# Refining a nanobody against a Sphingomonas DUF1579 protein

The surface this nanobody covers is mostly beta strands and their adjoining loops, where methionines and aromatic rings lie among charged side chains. It belongs to a DUF1579 domain-containing protein from an unclassified Sphingomonas. All structures and binding outcomes here come from computation rather than measurement.

Target sequence: MKPLLGRWEAEAVGPDGASTMQCTREFKPVLNGSYIQLSAVWVIGPNRQYEELALFGKGESGLIFHSYTSDGKRSNGVAASALDVDPHAIAFEADMPAGRARMVYWPAGDGAFFFAVESKTKKGWNRFMQHRYTPLPG

Starting nanobody: QVQLVESGGGLVRPGGSLRLSCAASGSDFIINLMGWYRQAPGKQRELVARITSGGTPDYADSVKGRFTISRDNAKNAVYLQMNSLKPEDTAVYYCNAVEWRGTLDQYWGQGTQVTVSS

Predicted starting complex, target first:
Amino acid sequence: MKPLLGRWEAEAVGPDGASTMQCTREFKPVLNGSYIQLSAVWVIGPNRQYEELALFGKGESGLIFHSYTSDGKRSNGVAASALDVDPHAIAFEADMPAGRARMVYWPAGDGAFFFAVESKTKKGWNRFMQHRYTPLPG
Amino acid sequence: QVQLVESGGGLVRPGGSLRLSCAASGSDFIINLMGWYRQAPGKQRELVARITSGGTPDYADSVKGRFTISRDNAKNAVYLQMNSLKPEDTAVYYCNAVEWRGTLDQYWGQGTQVTVSS
């Protein structure tokens, strides 16, 4: 996960398909380096934001994560391969209410990375969102 | 909470056409994936068509070339144009929306009946 450390920003398409929504992701070592914390924020309006907090750490069979969102929901998942996306991809899989999901990070050039979410299908993976995150100072 | 409102179902003869509509309300987030599933009596619900916010469609093999999915992002609406309808297309059609918010959540409409019969 070293390439993901730091603060990052992206613009995403808002609920109407035309507006932009500002997104940030911060990955930092916590608890004496035993875990990596993700803090993700989506700005959904004036004085309105949606947040995710997650911890990534070693489980019994590799990296695992636990995630909590500001709407009171939780998820957990495991490290996975996404060589079909990029040889340097960092990926996780989780069972979620809408089905098996894959979250994939890979280099986008110029120190940026792509983040995509995909759903499991009979034929592989269907990517239904992709954001480009650029580094923030900090 | 996201709510989905469907319309456009009905009775049609084989070879006919129908257009289904579905509009979403109450979303604070991008509805990244919208689409249609159907369920005939005694069968499992199956994907018919779905479309991303960027306009990329995905169709079941059984409807390719006959059905066209489209969306209007400004209205958060999805449409299914159903041409060359066959008796095997008879089912309740459900609108579906999928939203990423740190979890992958989905929402369903109440369903609209489509009946293809002579």
């Amino acid at each position: 996960m070293k390439p993901l450390l730091g603060r990052w920003e992206a613009e995403a398409v808002g609920p109407d398909g035309a507006s932009t929504m500002q997104c940030t992701r911060e990955f930092k070592p916590v608890l004496n380096g035993s875990y990596i914390q993700l803090s993700a924020v989506w700005v959904i309006g004036p004085n309105r934001q949606y947040e995710e907090l997650a911890l990534f750490g070693k489980g019994e069979s590799g990296l695992i994560f636990h995630s909590y969102t500001s709407d009171g929901k939780r998820s957990n998942g495991v490290a996975a391969s996404a060589l079909d996306v990029d040889p340097h991809a960092i990926a996780f899989e989780a069972d979620m209410p809408a089905g098996r999901a894959r979250m994939v990070y890979w280099p986008a050039g110029d120190g940026a990375f792509f983040f995509a979410v995909e759903s499991k299908t009979k034929k592989g993976w269907n990517r239904f969102m992709q954001h480009r995150y650029t580094p923030l100072p900090g | 909470q996201v709510q989905l409102v469907e319309s456009g179902g009905g009775l049609v003869r084989p070879g006919g056409s129908l257009r289904l509509s579905c509009a979403a309300s109450g979303s604070d987030f991008i509805i990244n994936l919208m689409g249609w599933y159907r369920q005939a009596p005694g069968k499992q619900r199956e994907l018919v068509a779905r479309i991303t916010s960027g306009g990329t469609p995905d169709y079941a093999d059984s409807v390719k070339g006959r059905f066209t999915i489209s969306r209007d992002n400004a209205k958060n609406a999805v449409y299914l144009q159903m041409n060359s309808l066959k008796p095997e297309d008879t089912a309740v059609y459900y609108c579906n929306a999928v939203e990423w918010r740190g979890t992958l959540d989905q929402y369903w409409g109440q369903g609209t009946q489509v009946t293809v019969s002579s």

Numbering runs sequentially along each chain, without an antibody scheme. Every replacement is in the binder, and each design is compared with the template, the best design up to that point.

## Design 1: phenylalanine 29 to leucine, threonine 52 to isoleucine

Q: What's the binding outcome of these replacements?

A: A predicted reduction. In the template, CDR1's Phe29 nestles against the target's Met21, Trp42, Ile44 and Tyr50, while CDR2's Thr52 grazes the target's Arg127 and Phe128. The new design cannot be placed reliably. Leucine may fill that aromatic patch less well, though either replacement could be responsible. The template stays.

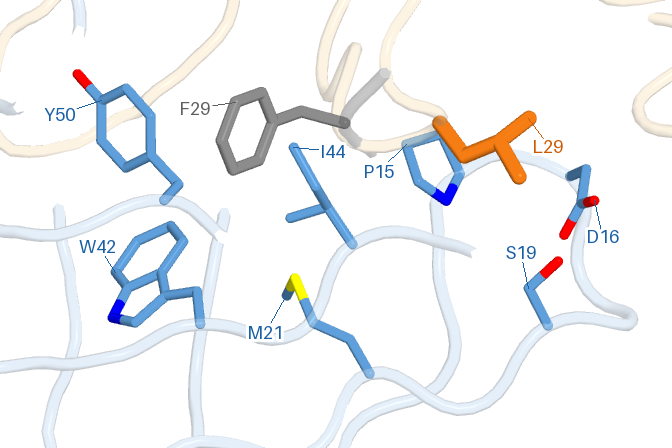
Phenylalanine 29 to leucine near target Met21, Trp42, Ile44 and Tyr50, with the old side chain gray, the new one orange and target residues blue. Throughout, dashed lines are the polar contacts of just the one model drawn; the discussion ignores those that don't recur across predictions.

## Design 2: aspartate 28 to isoleucine

Q: Should this be considered a gain-of-binding variant?

A: Yes, it is predicted to gain binding. CDR1's Asp28 touches the target's Ile44 and forms a salt bridge with its Arg48. Isoleucine gives up the bridge, keeps Ile44 and reaches the target's Tyr50, suggesting that nonpolar contact is worth more here than the charge pair. This becomes the template.

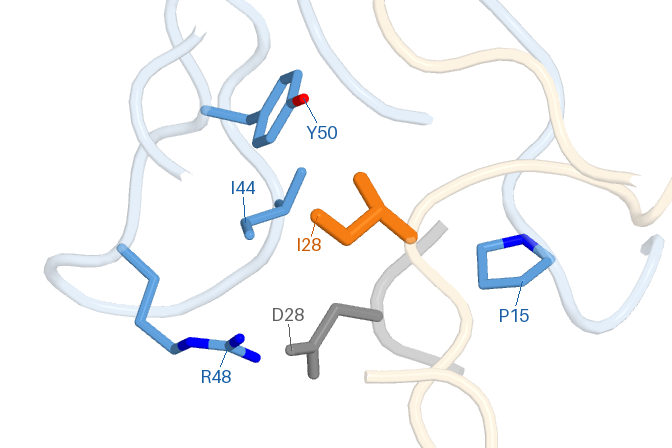
Aspartate 28 to isoleucine beside target Ile44, Arg48 and Tyr50.

## Design 3: phenylalanine 29 to tryptophan, threonine 103 to glutamine

Q: Is the binder improved by this pair?

A: It appears not; predicted binding worsens sharply. Binder Phe29 starts in its aromatic patch, and CDR3's Thr103 lies along the target's Lys73, Arg74 and Ser75. Both new side chains are larger and might crowd their sites, but no dependable structure emerges to test that idea. Neither is kept.

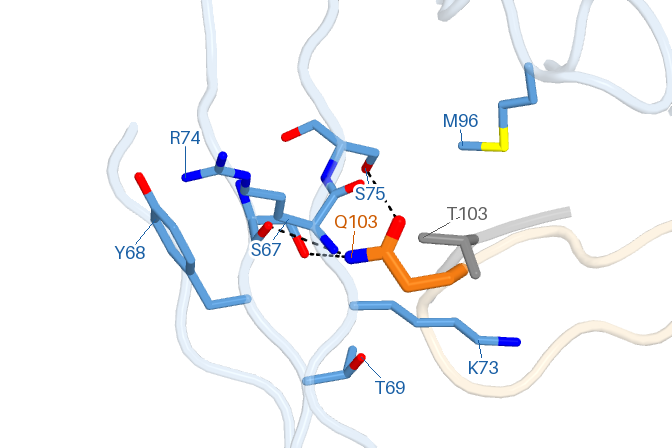
Threonine 103 to glutamine near target Lys73, Arg74 and Ser75.

## Design 4: aspartate 105 to glutamine

Q: Would this replacement likely compromise the binder's hold?

A: Unlikely; the predicted hold stays about the same. CDR3's Asp105 forms a salt bridge with the target's Lys73, and neutral glutamine still rests against that lysine. The charge pair seems to add little, perhaps because water competes for it. The template keeps aspartate.

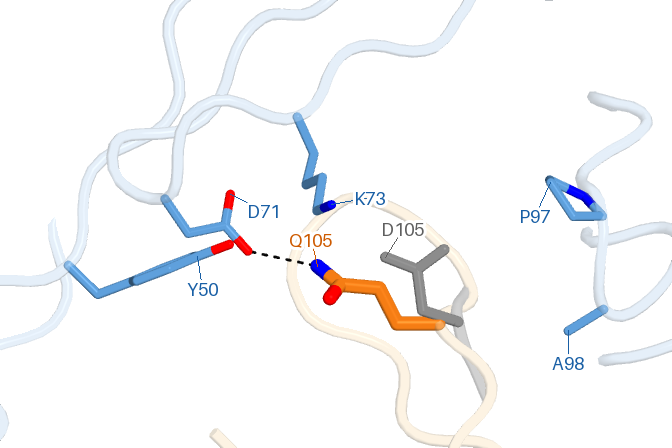
Aspartate 105 to glutamine beside target Lys73 and Asp71.

## Design 5: phenylalanine 29 to tryptophan, isoleucine 30 to valine, leucine 104 to phenylalanine, tyrosine 107 to aspartate

Q: What's the binding outcome of this combination?

A: A large predicted reduction. In the template's CDR1, Phe29 occupies its patch and Ile30 meets the target's Val13. In CDR3, Leu104 sits among the target's Met96, Ala98 and Phe128, with a backbone hydrogen bond to Ala98, and Tyr107 skims the target's Lys73. Enlarging two well-seated side chains may be too disruptive, but the new arrangement is too uncertain to assign blame. All are discarded.

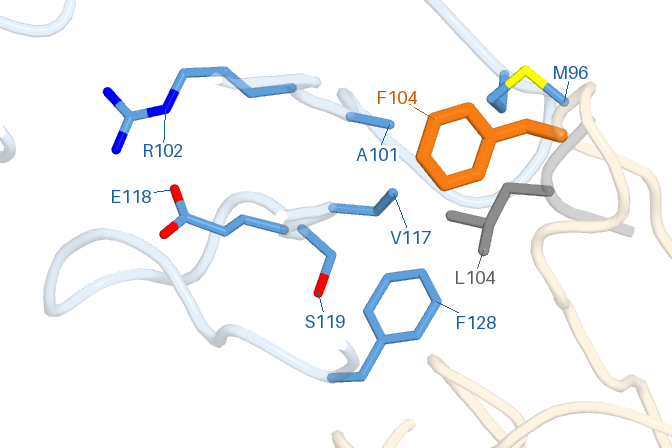
Leucine 104 to phenylalanine near target Met96, Val117 and Phe128.

## Design 6: tryptophan 100 to tyrosine, threonine 103 to isoleucine

Q: Should this pair be considered a gain-of-binding variant?

A: Yes, the prediction is a gain. At CDR3 position 100, tyrosine keeps tryptophan's contacts with the target's Val117 and Met129 and adds its Phe115. Binder Ile103 leaves the target's Arg74, stays against Lys73 and Ser75, and reaches Met96 and Pro97. Both plausibly improve the fit to nonpolar surface, though their shares cannot be separated. Both enter the template.

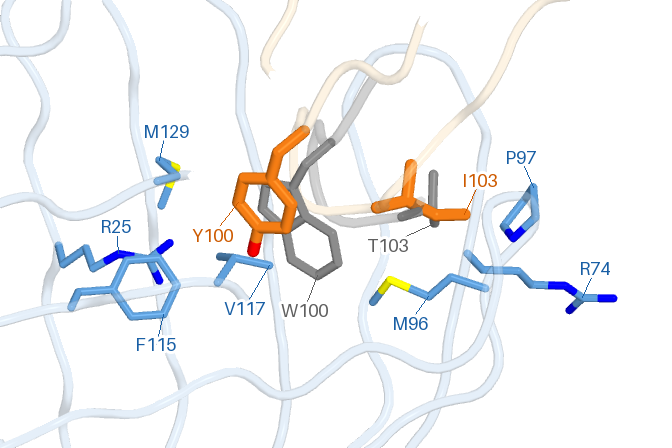
Tryptophan 100 to tyrosine and threonine 103 to isoleucine, near target Met96, Pro97, Phe115, Val117 and Met129.

## Design 7: phenylalanine 29 to glycine, tyrosine 100 to aspartate

Q: Is the binder improved by these replacements?

A: It appears not; computed binding is far worse. Glycine removes the ring lying against the target's Met21, Trp42 and Tyr50. Aspartate puts a charge where tyrosine meets the target's greasy Phe115, Val117 and Met129. Losing both aromatic contacts probably explains why the model finds no convincing placement. The template stands.

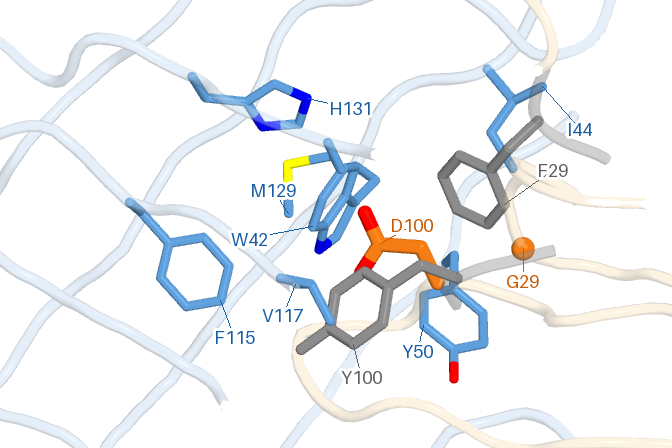
Phenylalanine 29 to glycine and tyrosine 100 to aspartate, with target Trp42, Tyr50, Phe115, Val117 and Met129.

## Design 8: arginine 50 to isoleucine, aspartate 105 to proline

Q: Would this pair likely compromise the binder's hold?

A: Yes, and the predicted loss is large. CDR2's Arg50 only brushes the target's Ser119, Thr121 and Asn126, while binder Asp105 pairs with target Lys73 near the like-charged target Asp71. The new complex is unresolved. Since glutamine at 105 is tolerated, lost charge there seems an insufficient explanation; proline may distort CDR3, or the arginine may matter more than it looks. Both are dropped.

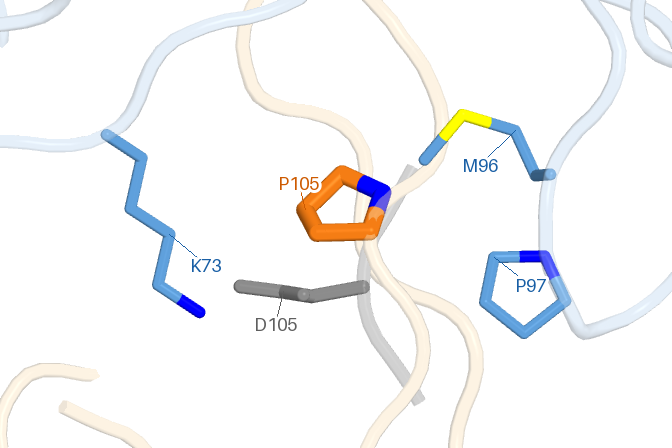
Aspartate 105 to proline near target Lys73, Met96 and Pro97.

## Design 9: phenylalanine 29 to glycine, isoleucine 30 to leucine

Q: What's the binding outcome of these neighboring replacements?

A: A reduction, according to the model. Binder Gly29 leaves the aromatic patch and only grazes the target's Pro15. Binder Leu30 moves from the target's Val13 to Met21 and Trp42, partly filling the vacancy. CDR3 gains some contacts, but its Ile103 loses the target's Ser75 and Met96. The borrowed leucine apparently cannot make up for the ring, and the template remains.

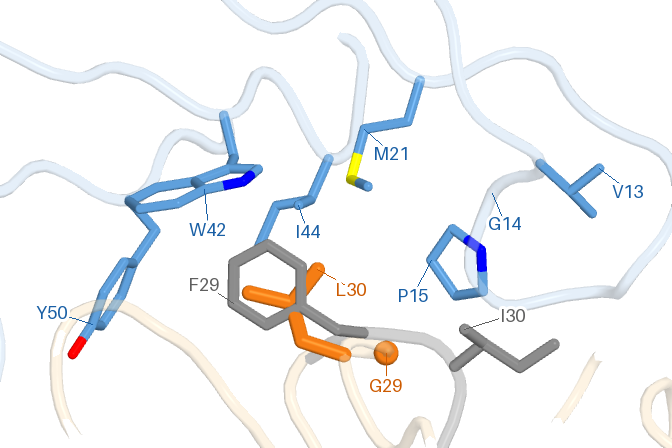
Phenylalanine 29 to glycine and isoleucine 30 to leucine, near target Val13, Pro15, Met21 and Trp42.

## Design 10: serine 53 to valine, valine 98 to leucine

Q: Should this be considered a gain-of-binding variant?

A: Yes, it gains predicted binding. CDR2's Ser53 has no stable partner, whereas valine reaches the target's Val13. CDR3's Leu98 touches the target's Ala98 less than valine does. Elsewhere, binder Arg50 settles against target Asn126, while binder Asn76 loses its hydrogen bond to the backbone of target Pro15. The new valine contact is a plausible, unproven source of the gain. Both replacements carry forward.

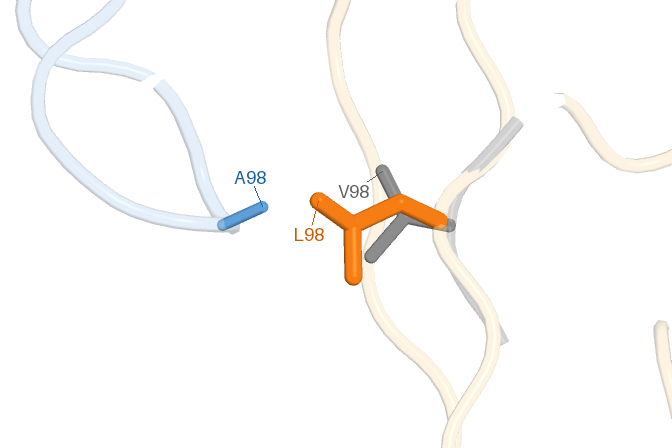
Valine 98 to leucine beside target Ala98.

## Design 11: isoleucine 30 to leucine, arginine 101 to aspartate

Q: Is the binder improved by this combination?

A: It appears not; modelled binding falls steeply, with no trustworthy structure. In the template, binder Ile30 touches the target's Val13. CDR3's Arg101 lies against the target's Tyr50, hydrogen-bonds to it through the backbone and forms a salt bridge with target Asp71. Aspartate would shorten that reach and could repel Asp71, although the leucine may also contribute. Neither is retained.

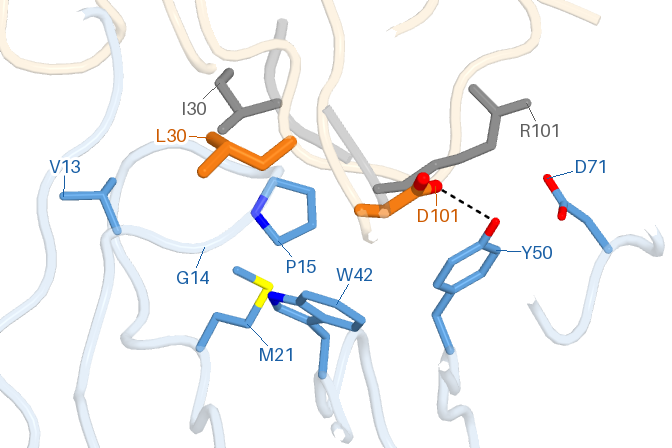
Arginine 101 to aspartate and isoleucine 30 to leucine, with target Val13, Tyr50 and Asp71.

## Design 12: phenylalanine 29 to tryptophan, valine 53 to methionine

Q: Would these replacements likely compromise the binder's hold?

A: Yes, a weaker hold is predicted. Binder Trp29 keeps the target's Ile44 and Tyr50 but trades Met21 and Trp42 for Arg48, as though the larger ring cannot seat in the same place. Binder Met53 preserves the contact with target Val13, while binder Ile30 loses it. The template is unchanged.

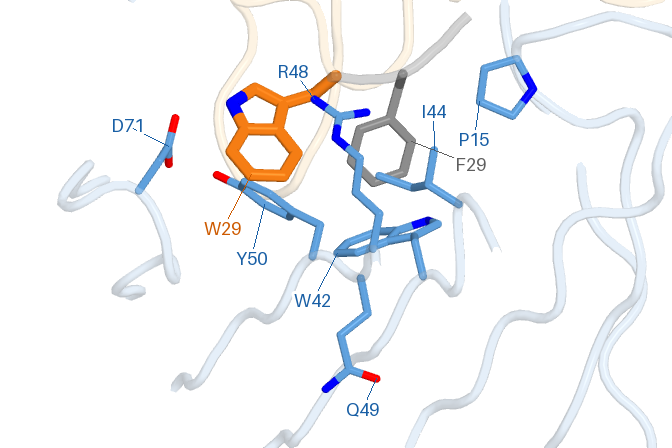
Phenylalanine 29 to tryptophan among target Trp42, Ile44, Arg48 and Tyr50.

## Design 13: leucine 104 to phenylalanine, glutamine 106 to phenylalanine

Q: What's the binding outcome of these CDR3 replacements?

A: A large computed reduction. Binder Phe104 keeps the target's Met96 and Phe128 and adds Ala101 and Val117, but loses Ala98 and the backbone hydrogen bond to it. Binder Phe106 extends from the target's Ala98 to Met96 and Pro97. The whole nanobody shifts, and CDR2 loses touch with the target's Val13 and Asn126. The added bulk seems to buy local contact at the expense of overall fit, so the template stays.

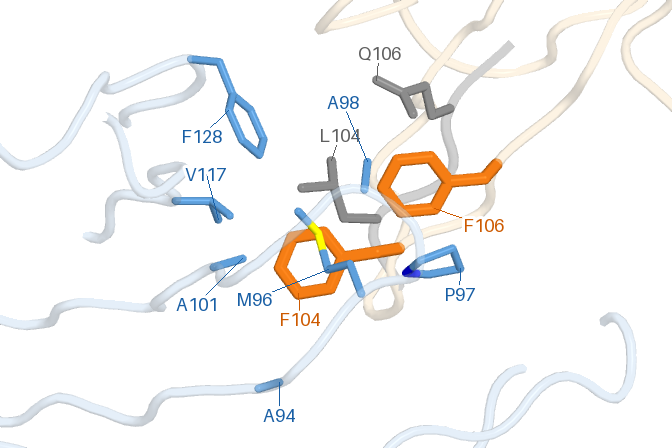
Leucine 104 and glutamine 106, each to phenylalanine, near target Met96, Pro97, Ala98 and Phe128.

## Design 14: leucine 33 to glutamine, aspartate 105 to glutamate, glutamine 106 to glutamate

Q: Should this trio be considered a gain-of-binding variant?

A: Yes, a gain is expected. CDR1's Gln33 retains leucine's contact with the target's Phe128 and adds a hydrogen bond to its Asn126, suiting a spot where nonpolar and polar surfaces meet. The binder's glutamates keep their predecessors' partners, target Pro97 and Ala98. Binder Arg101 also gains a hydrogen bond to target Tyr50. No replacement is isolated, and all join the template.

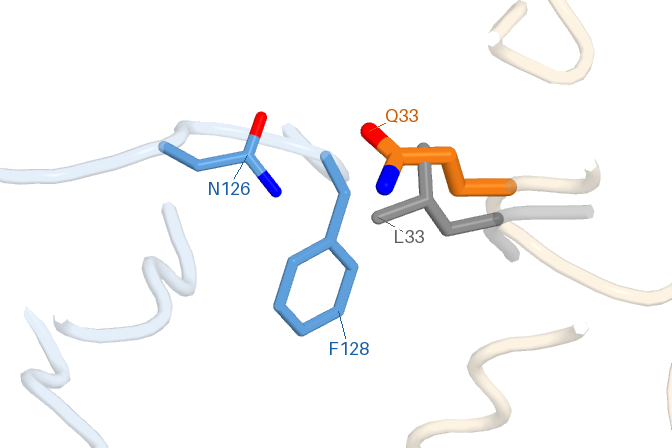
Leucine 33 to glutamine beside target Asn126 and Phe128.

## Design 15: isoleucine 30 to valine, isoleucine 31 to leucine, asparagine 32 to aspartate, glutamate 99 to leucine

Q: Is the binder improved by this set?

A: It appears so, in the prediction. In CDR1, Val30 keeps the target's Val13 and adds Pro15, Asp32 keeps its Phe128 and adds Met129, and position 31 still has no lasting contact. CDR3's Leu99, replacing an unengaged glutamate, just reaches target Phe128. Binder Tyr100, Arg101 and Ile103 pick up the target's Met103, Trp42 and Met96, respectively, although Arg101 loses its salt bridge to target Asp71. Broader nonpolar contact may outweigh that loss. All are kept.

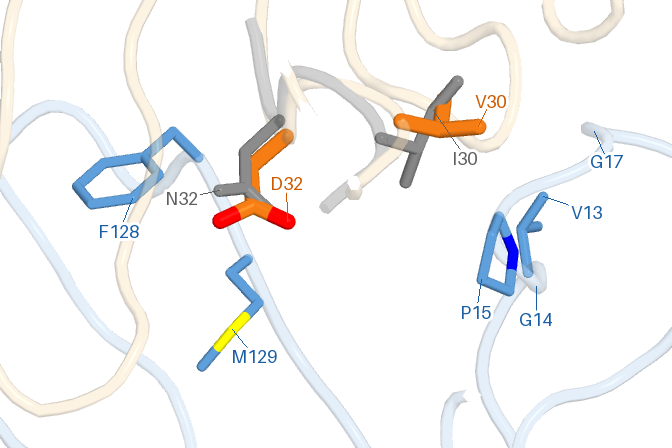
Isoleucine 30 to valine and asparagine 32 to aspartate, near target Val13, Pro15, Phe128 and Met129.

## The resulting nanobody

Design 15 is the best overall, with far better predicted binding than the start and a confidently modelled interface.

Final sequence: QVQLVESGGGLVRPGGSLRLSCAASGSIFVLDQMGWYRQAPGKQRELVARITVGGTPDYADSVKGRFTISRDNAKNAVYLQMNSLKPEDTAVYYCNALLYRGILEEYWGQGTQVTVSS

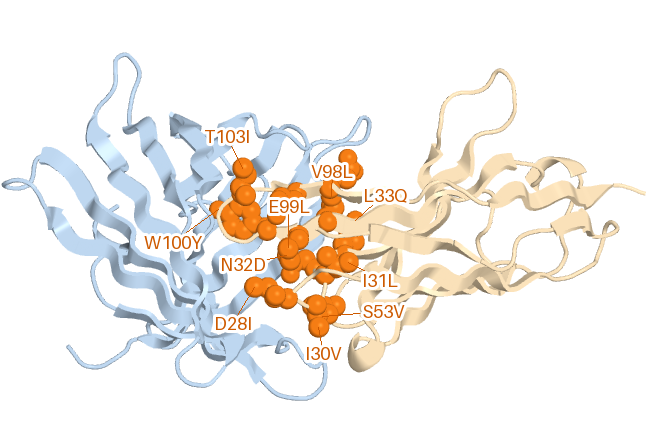
The whole final complex, target pale blue and binder pale orange, with side chains that differ from the start as orange spheres.

## What this target wants from a binder

The predictions favor well-fitted side chains on two hydrophobic patches. Binder Phe29 covers the target's Met21, Ile44 and Tyr50; every design with a smaller or larger residue there fares worse, though always alongside other replacements. Binder Tyr100, Ile103 and Leu104 supply a ring and two branched chains for the surface around the target's Met96, Phe115, Val117 and Phe128.

Around these patches, the predictions favor isoleucine over aspartate at binder position 28, and designs with valines at 30 and 53 against the target's Val13. Binder Gln33 and Arg50 offer hydrogen bonds to target Asn126, and Arg101 lays its long chain against target Trp42 and Tyr50. The salt bridges from binder positions 28, 101 and 105 each appear dispensable.

On the evidence of combined replacements, the predictions argue against aspartate at binder position 100 or 101, extra rings at 104 and 106, and isoleucine at 50 paired with proline at 105.